# Shaping a minibinder against gamma-glutamylcyclotransferase

Target, a gamma-glutamylcyclotransferase from an Acidimicrobiales bacterium (possibly one domain of it): MDHLVFVYGSLMDPAARRETLAHRTSSPAVEPLVVEGWERAWNCLSARTFEVVGAPEGQRFRRLVLGIRPRAGARCEGLVLRVDDRDLAALRRREAAYALTDLSPAAPGGERVVGFVPRPQRTDGLVEVDEPLVVERAYLDRCRSGARRHHLAEAAEELERALGRLRVVDPVPDT

Starting binder, 67 residues: MTIEEIAEELMKAGLKPEGYSKEELIEILNYLQSKGYTLEQLSESLKYDKDFFIEFIKRAKKRMENQ

Folding the sequences together gives this model.
Amino acid sequence: MDHLVFVYGSLMDPAARRETLAHRTSSPAVEPLVVEGWERAWNCLSARTFEVVGAPEGQRFRRLVLGIRPRAGARCEGLVLRVDDRDLAALRRREAAYALTDLSPAAPGGERVVGFVPRPQRTDGLVEVDEPLVVERAYLDRCRSGARRHHLAEAAEELERALGRLRVVDPVPDT
Amino acid sequence: MTIEEIAEELMKAGLKPEGYSKEELIEILNYLQSKGYTLEQLSESLKYDKDFFIEFIKRAKKRMENQ
């Protein structure tokens, strides 16, 4: 069974898709897609903490990664991947922080489109984490590369502006 | 899953040795429902994002105690 999966972050990068879908002998079909009424946001908490180059030894930081959230009048430019059941299972394992969500009302055309929307505990302000929140440079660069490589001009401009607004860091390598 | 079943699984996942009772976990889960979390969301979080969900439960308890 074929699935149309909307991606808007690191999976816009071909290398990230190859890593996740390593069982495939060929890349899945991809097409640009804009979903209406959803916005890209740096709102998804990562599960792990890490130390940061240039920060005091022992200080822990938590990474923010991309999600999407409803917003009237907004639009989110990304890619749609055509994948099979095995591919979808691999994507779900990679995207444990996200709930697979029906995006069909937000997409043009009549086809069913799904996407990975952060789980409420990953975005909700109900409880606060103790660690400072940061964006990992390598993650941001992967998203930017994906947007540029697929000629997603709106996504690329949005991600370039993020460089000026976000606390972008390099993690200390694990020993 | 029911609230009781989710609470029991959280106990098994390590919250019992940390001093949580089943009744306390039910209270925390009911609190989350009152804040708009659906039973489906709670069940999926336990199934697919368990370790982060356990930490979220602990933070929710702290929030409840500060109200």

The site centres on the target's Arg119, Pro120, Gln121 and Arg122, followed by a loop carrying Asp124, Leu126 and Val127. Leu45, Ala47 and Arg62 lie nearby on the target, completing a mixture of charged, polar and nonpolar surface.

All structures and binding outcomes here are computer predictions, not measurements. Each step makes replacements in the binder and is compared with the baseline, the best design so far.

## Step 1: tyrosine 37 to serine, tyrosine 48 to tryptophan, phenylalanine 52 to glutamine

Tyr37 touches target Pro120, Asp124 and Leu126, hydrogen-bonding to the aspartate. Tyr48 lies against target Arg119, and Phe52 against target Leu45, Ala47, Gln121 and Arg122. What happens when all three change?

Result: The trio is predicted to diminish binding sharply, leaving no reliable pose. Losing two contact-making rings may be responsible, though no replacement is isolated.

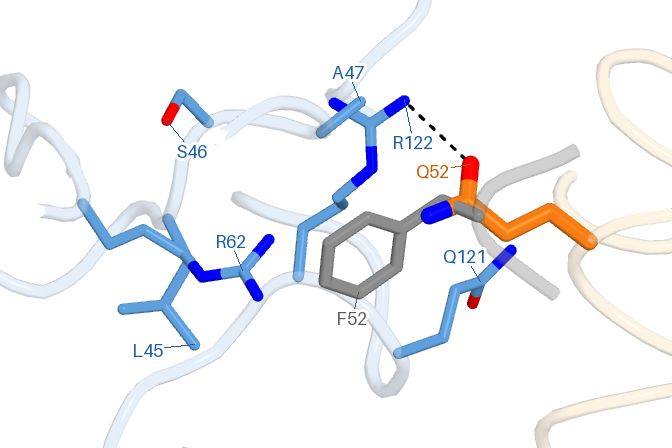
Phenylalanine 52 to glutamine near target Leu45, Ala47, Gln121 and Arg122, with the old side chain gray, the new orange and target residues blue. In every panel, a dashed line is a polar contact in that particular model; the text counts only contacts that most of the models share.

## Step 2: glutamate 44 to leucine

Glu44, in helix 3, forms a salt bridge with target Arg119. How does a nonpolar side chain compare?

Result: This variant is far less likely to bind, by the model, and its placement is uncertain. Leucine cannot pair with arginine's positive charge, so the bridge appears important.

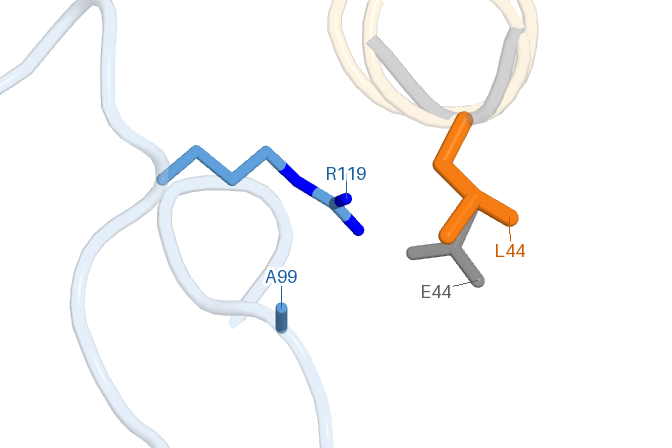
Glutamate 44 to leucine, overlaid on the baseline pose, near target Ala99 and Arg119.

## Step 3: tyrosine 31 to aspartate

Tyr31, in helix 2, only grazes target Leu126. What does an acid do here?

Result: Aspartate is predicted to diminish binding, and no dependable pose emerges. A short, charged group is probably a poor neighbour for leucine.

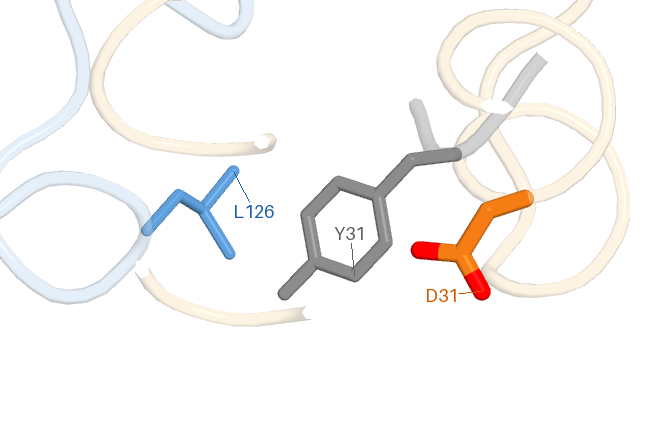
Tyrosine 31 to aspartate beside target Leu126.

## Step 4: glutamate 44 to lysine, tyrosine 48 to glutamate, phenylalanine 52 to valine

Glu44 and Tyr48 both engage target Arg119, while Phe52 covers the patch around target Ala47. What follows from rearranging the charges and shrinking position 52?

Result: By the model, binding becomes much less likely, with no settled pose. Lysine could repel Arg119 and valine offers less packing surface, but their effects cannot be separated.

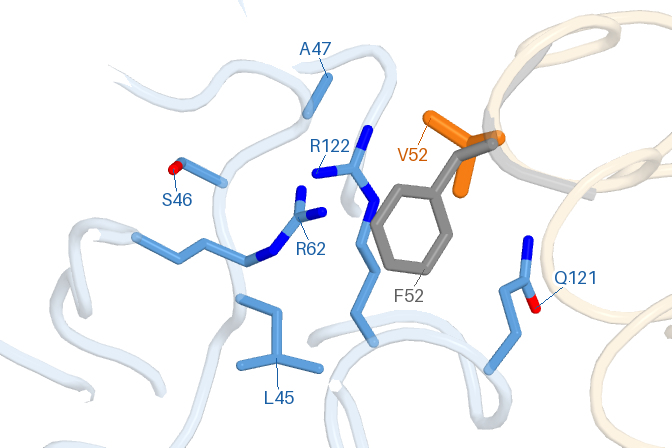
Phenylalanine 52 to valine, overlaid on the baseline pose, near target Leu45, Ala47 and Arg122.

## Step 5: aspartate 49 to threonine, phenylalanine 52 to leucine, phenylalanine 56 to tyrosine

Asp49 touches target Arg119, hydrogen-bonds to Gln121 and forms a salt bridge with Arg122. Phe52 and Phe56 also meet target Gln121, with Phe56 reaching Val127. How does this combination fare?

Result: It is predicted to diminish binding greatly, and the model cannot place the binder convincingly. Losing the charge at 49 is one plausible cause.

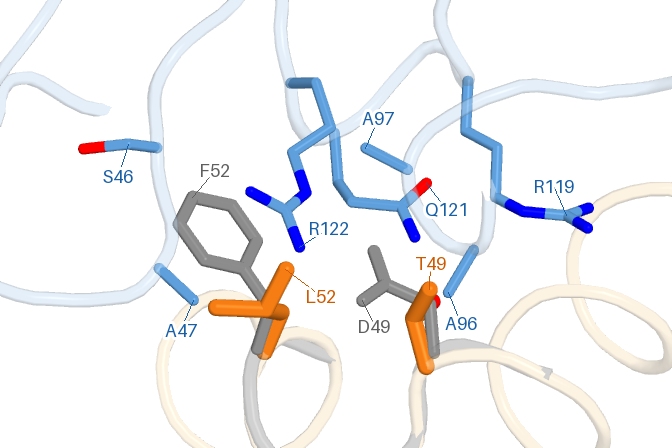
Phenylalanine 52 to leucine and aspartate 49 to threonine, overlaid on the baseline pose, near target Arg119, Gln121 and Arg122.

## Step 6: serine 45 to alanine

The binder's Ser45, in helix 3, hydrogen-bonds to target Gln121. What is the effect of removing its hydroxyl?

Result: Alanine is predicted to boost binding and joins the baseline. It only brushes target Arg119 and Gln121, while binder Lys35 gains contact with target Leu126. Alanine's preference for helices may outweigh a hydrogen bond that largely trades places with water.

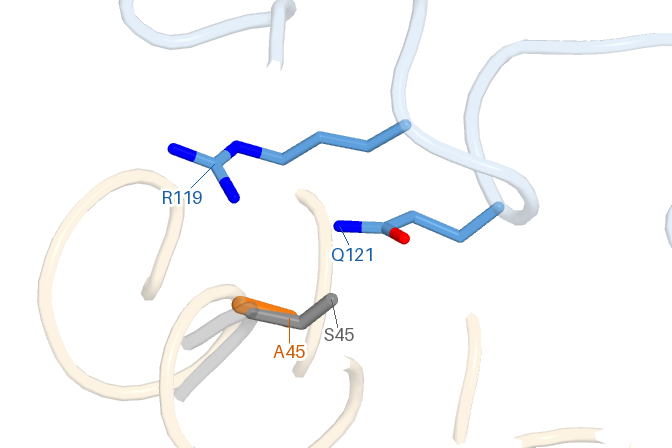
Serine 45 to alanine near target Arg119 and Gln121.

## Step 7: glutamine 41 to leucine, glutamate 44 to glutamine, tyrosine 48 to glutamate

Gln41 rests on target Pro120, Glu44 pairs with target Arg119, and Tyr48 now touches target Arg92 and Arg119. What do these replacements along helix 3 do?

Result: The model makes this design far less likely to bind and finds no trustworthy pose. As in step 4, an acid at 48 does not rescue a design lacking Glu44.

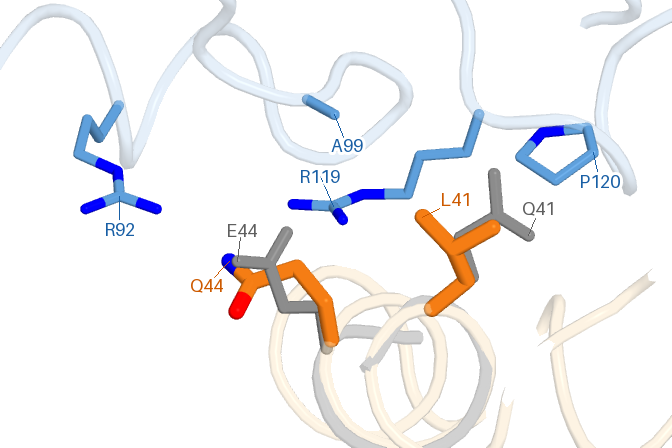
Glutamate 44 to glutamine and glutamine 41 to leucine, overlaid on the baseline pose, near target Arg119 and Pro120.

## Step 8: tyrosine 48 to phenylalanine, phenylalanine 52 to tyrosine, phenylalanine 56 to lysine

Tyr48 meets target Arg92 and Arg119, Phe52 the patch around target Ala47, and Phe56 target Gln121, Leu126 and Val127. What comes of moving a hydroxyl and adding a charge?

Result: These replacements are predicted to diminish binding steeply, leaving the pose unresolved. Lysine may suit the nonpolar loop residues poorly, though the others could contribute.

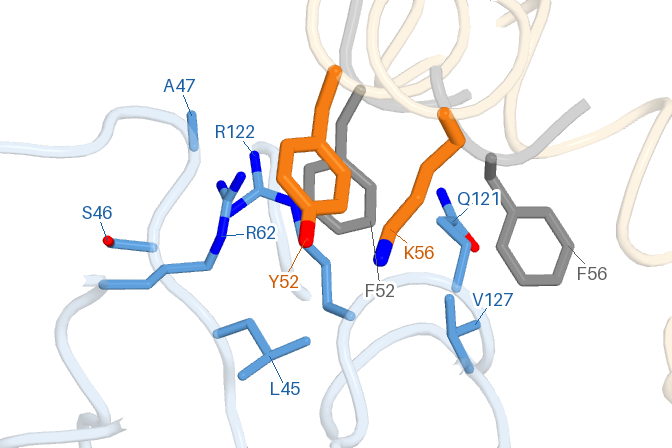
Phenylalanine 52 to tyrosine and phenylalanine 56 to lysine near target Ala47, Gln121 and Val127.

## Step 9: aspartate 49 to threonine, arginine 59 to asparagine, arginine 63 to leucine

Asp49 pairs with target Arg122. Arg59 lies on target Val127 and Val129, near the like-charged Arg62, while Arg63 skims target Leu126 and Glu128. How does neutralizing all three play out?

Result: Binding is much less likely, by the model, with no credible pose. Any relief of repulsion is apparently outweighed, perhaps by the loss of Asp49, shared with step 5.

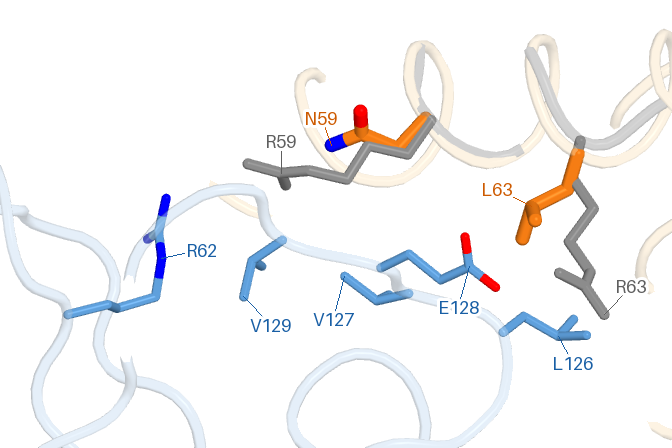
Arginine 59 to asparagine and arginine 63 to leucine, overlaid on the baseline pose, near target Arg62, Leu126 and Val127.

## Step 10: glutamate 18 to leucine, glutamine 33 to glutamate, glutamine 41 to aspartate

Only Gln41 has a lasting contact, with target Pro120. How does binding respond?

Result: Predicted binding is about unchanged, so the baseline stays. Asp41 still touches the proline, suggesting that this contact does not require glutamine.

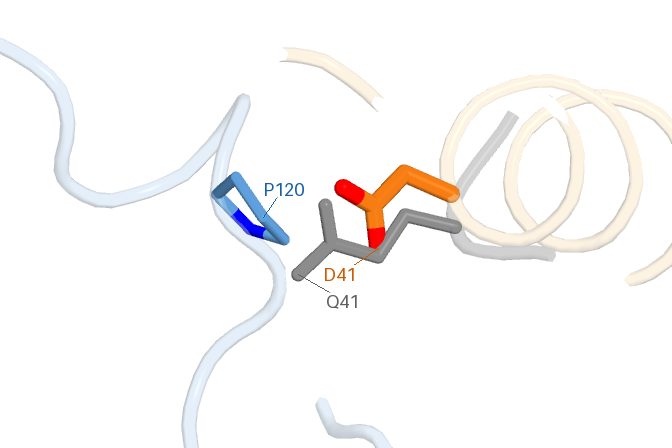
Glutamine 41 to aspartate beside target Pro120.

## Step 11: phenylalanine 52 to tyrosine

Phe52, in helix 4, contacts target Leu45, Ala47, Gln121 and Arg122. What does an added hydroxyl do by itself?

Result: The variant is about as likely to bind, by the model, and is not kept. Tyr52 loses target Leu45 but hydrogen-bonds to the Gln121 backbone, apparently an even trade. This replacement alone therefore does not explain step 8.

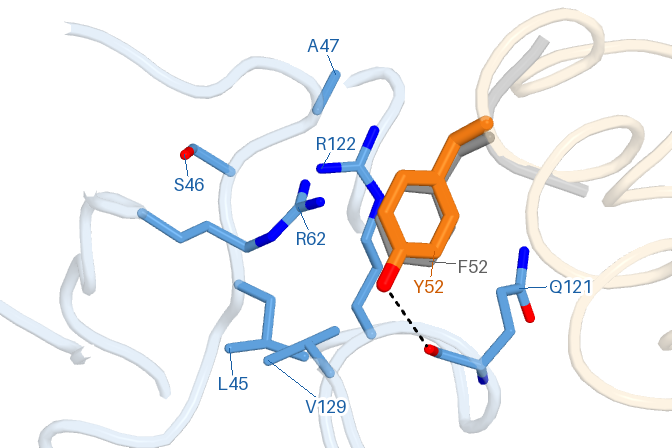
Phenylalanine 52 to tyrosine near target Leu45, Ala47, Gln121 and Arg122.

## Step 12: methionine 11 to alanine, lysine 22 to leucine, tyrosine 31 to tryptophan

Met11 and Lys22 have no persistent target contacts, and Tyr31 just reaches target Leu126. What does this set do?

Result: It is predicted to boost binding, and all three enter the baseline. Trp31 now packs against Leu126. A broader ring plausibly suits leucine, consistent with step 3, though the other replacements may share the credit.

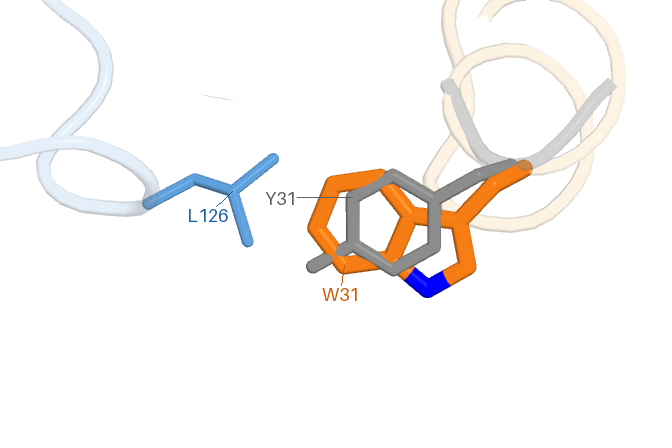
Tyrosine 31 to tryptophan beside target Leu126.

## Step 13: isoleucine 28 to valine, lysine 47 to isoleucine, isoleucine 57 to threonine

None of these binder residues stays in contact with the target. What effect, if any, follows?

Result: The design is more likely to bind, by the model, and becomes the baseline. The new side chains also lack lasting contacts. Elsewhere, Tyr37 gains packing and a backbone hydrogen bond with target Gln121, Arg59 forms a salt bridge with target Glu131, and Arg63 loses a hydrogen bond to target Leu126's backbone. The binder may sit differently, but the contacts do not explain why.

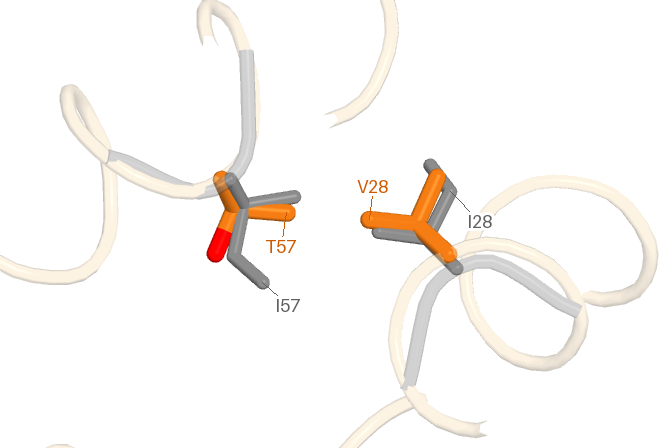
Isoleucine 28 to valine and isoleucine 57 to threonine, with no target residue close enough to draw.

## Step 14: isoleucine 26 to valine, phenylalanine 52 to tyrosine, isoleucine 54 to valine

Neither isoleucine regularly meets the target, while Phe52 retains its patch around target Ala47. How do these replacements combine?

Result: They leave predicted binding essentially level and are not carried forward. Tyr52 again exchanges target Leu45 for a hydrogen bond to the Gln121 backbone.

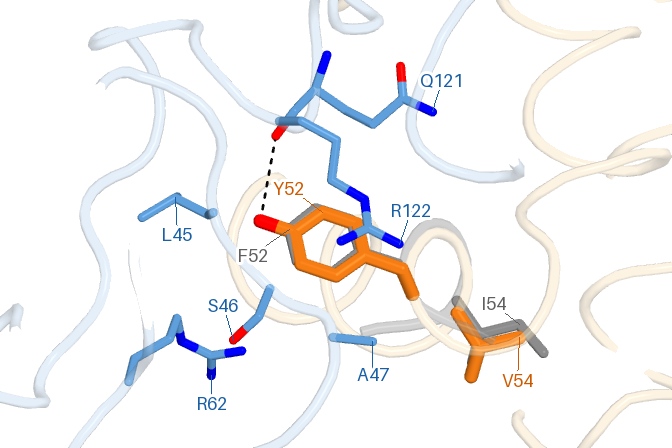
Phenylalanine 52 to tyrosine and isoleucine 54 to valine, with target Leu45, Ala47 and Gln121 shown.

## Step 15: alanine 13 to serine, alanine 45 to serine, phenylalanine 56 to tyrosine

Ala13 has no stable contact, Ala45 brushes target Arg119 and Gln121, and Phe56 rests on target Gln121 and Val127. What do three added hydroxyls bring?

Result: Together they are predicted to diminish binding, so the baseline holds. Ser45, Tyr56 and Arg63 gain hydrogen bonds to target Gln121, Asp124 and the Leu126 backbone, respectively, but Tyr37 loses packing on target Gln121 and Asp124. That loss may outweigh the new bonds, and step 6 also casts suspicion on Ser45.

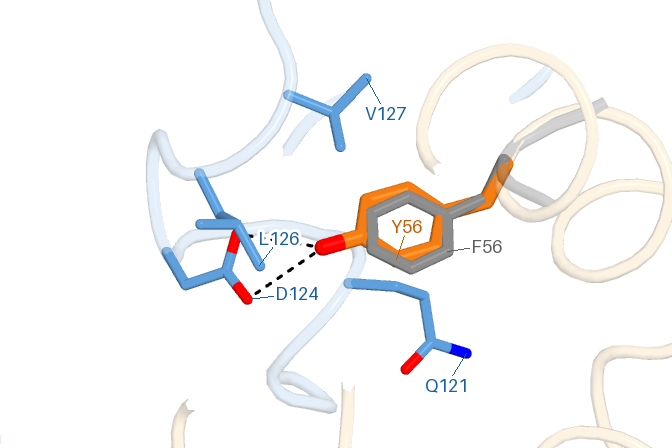
Phenylalanine 56 to tyrosine near target Gln121, Asp124 and Val127.

## Step 16: tyrosine 37 to phenylalanine, glutamate 44 to aspartate, aspartate 49 to glutamate

Tyr37 hydrogen-bonds to target Asp124 and the Gln121 backbone, while Glu44 and Asp49 pair with target Arg119 and Arg122. What happens with chemically similar replacements?

Result: The model rates binding as far less likely and yields no firm pose. Both charges survive, implicating the acids' altered reach, the missing hydroxyl, or both.

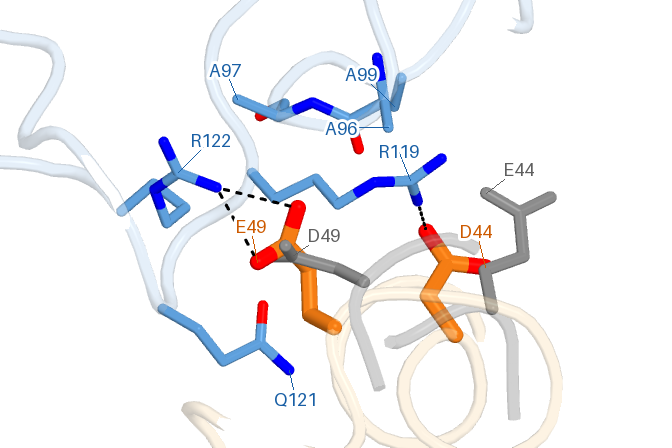
Aspartate 49 to glutamate and glutamate 44 to aspartate near target Arg119, Gln121 and Arg122.

## Step 17: aspartate 49 to glutamine

Asp49, in the loop after helix 3, engages target Arg119, Gln121 and Arg122. How does a longer, neutral side chain perform?

Result: Glutamine alone is predicted to diminish binding severely, with no reliable placement. It can hydrogen-bond but cannot form the salt bridge. With steps 5, 9 and 16, this suggests that charge, and perhaps length, matters here.

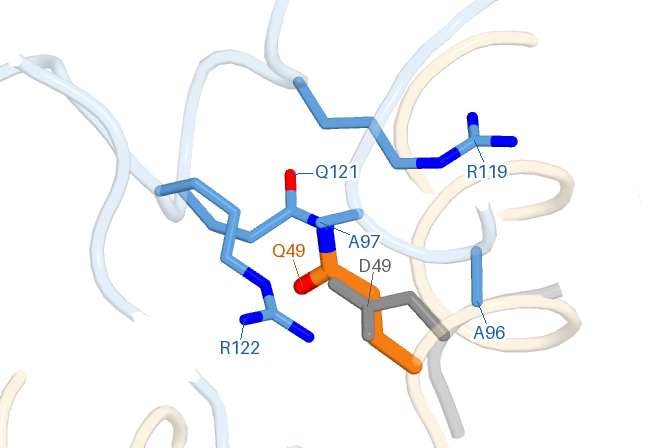
Aspartate 49 to glutamine, overlaid on the baseline pose, near target Arg119, Gln121 and Arg122.

## The final design

The best design, from step 13, is: MTIEEIAEELAKAGLKPEGYSLEELIEVLNWLQSKGYTLEQLSEALIYDKDFFIEFTKRAKKRMENQ

It carries Ala11, Leu22, Val28, Trp31, Ala45, Ile47 and Thr57. By the model, it is far more likely to bind than the starting design, and its interface is confidently predicted.

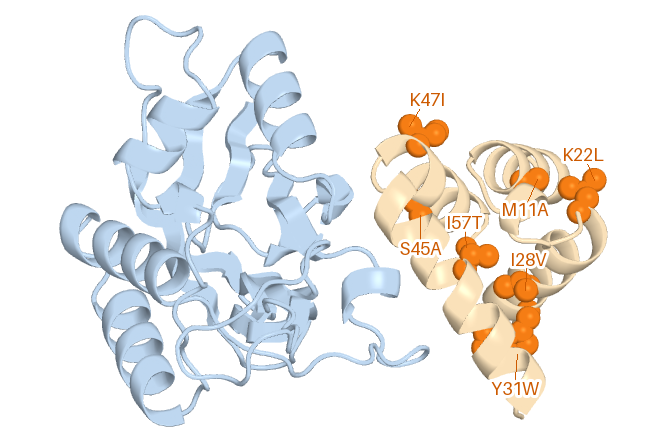
The final complex, with the target pale blue, the binder pale orange and side chains that differ from the start as orange spheres.

## What this target wants

Most clearly, the predictions favor binder Glu44 facing target Arg119 and binder Asp49 facing target Arg122. Around these, they favor phenylalanine or tyrosine at binder position 52, alanine over serine at 45, and a large ring at 31 against target Leu126. Binder Tyr37, Tyr48, Phe56 and Arg59 complete much of the interface, although none is tested alone, while position 41 tolerates aspartate.

The predictions argue against neutralizing either key acid, putting an acid at 31, or stripping several aromatic contacts at once. They also caution against adding hydroxyls merely to gain hydrogen bonds, which here bring no improvement in modelled binding.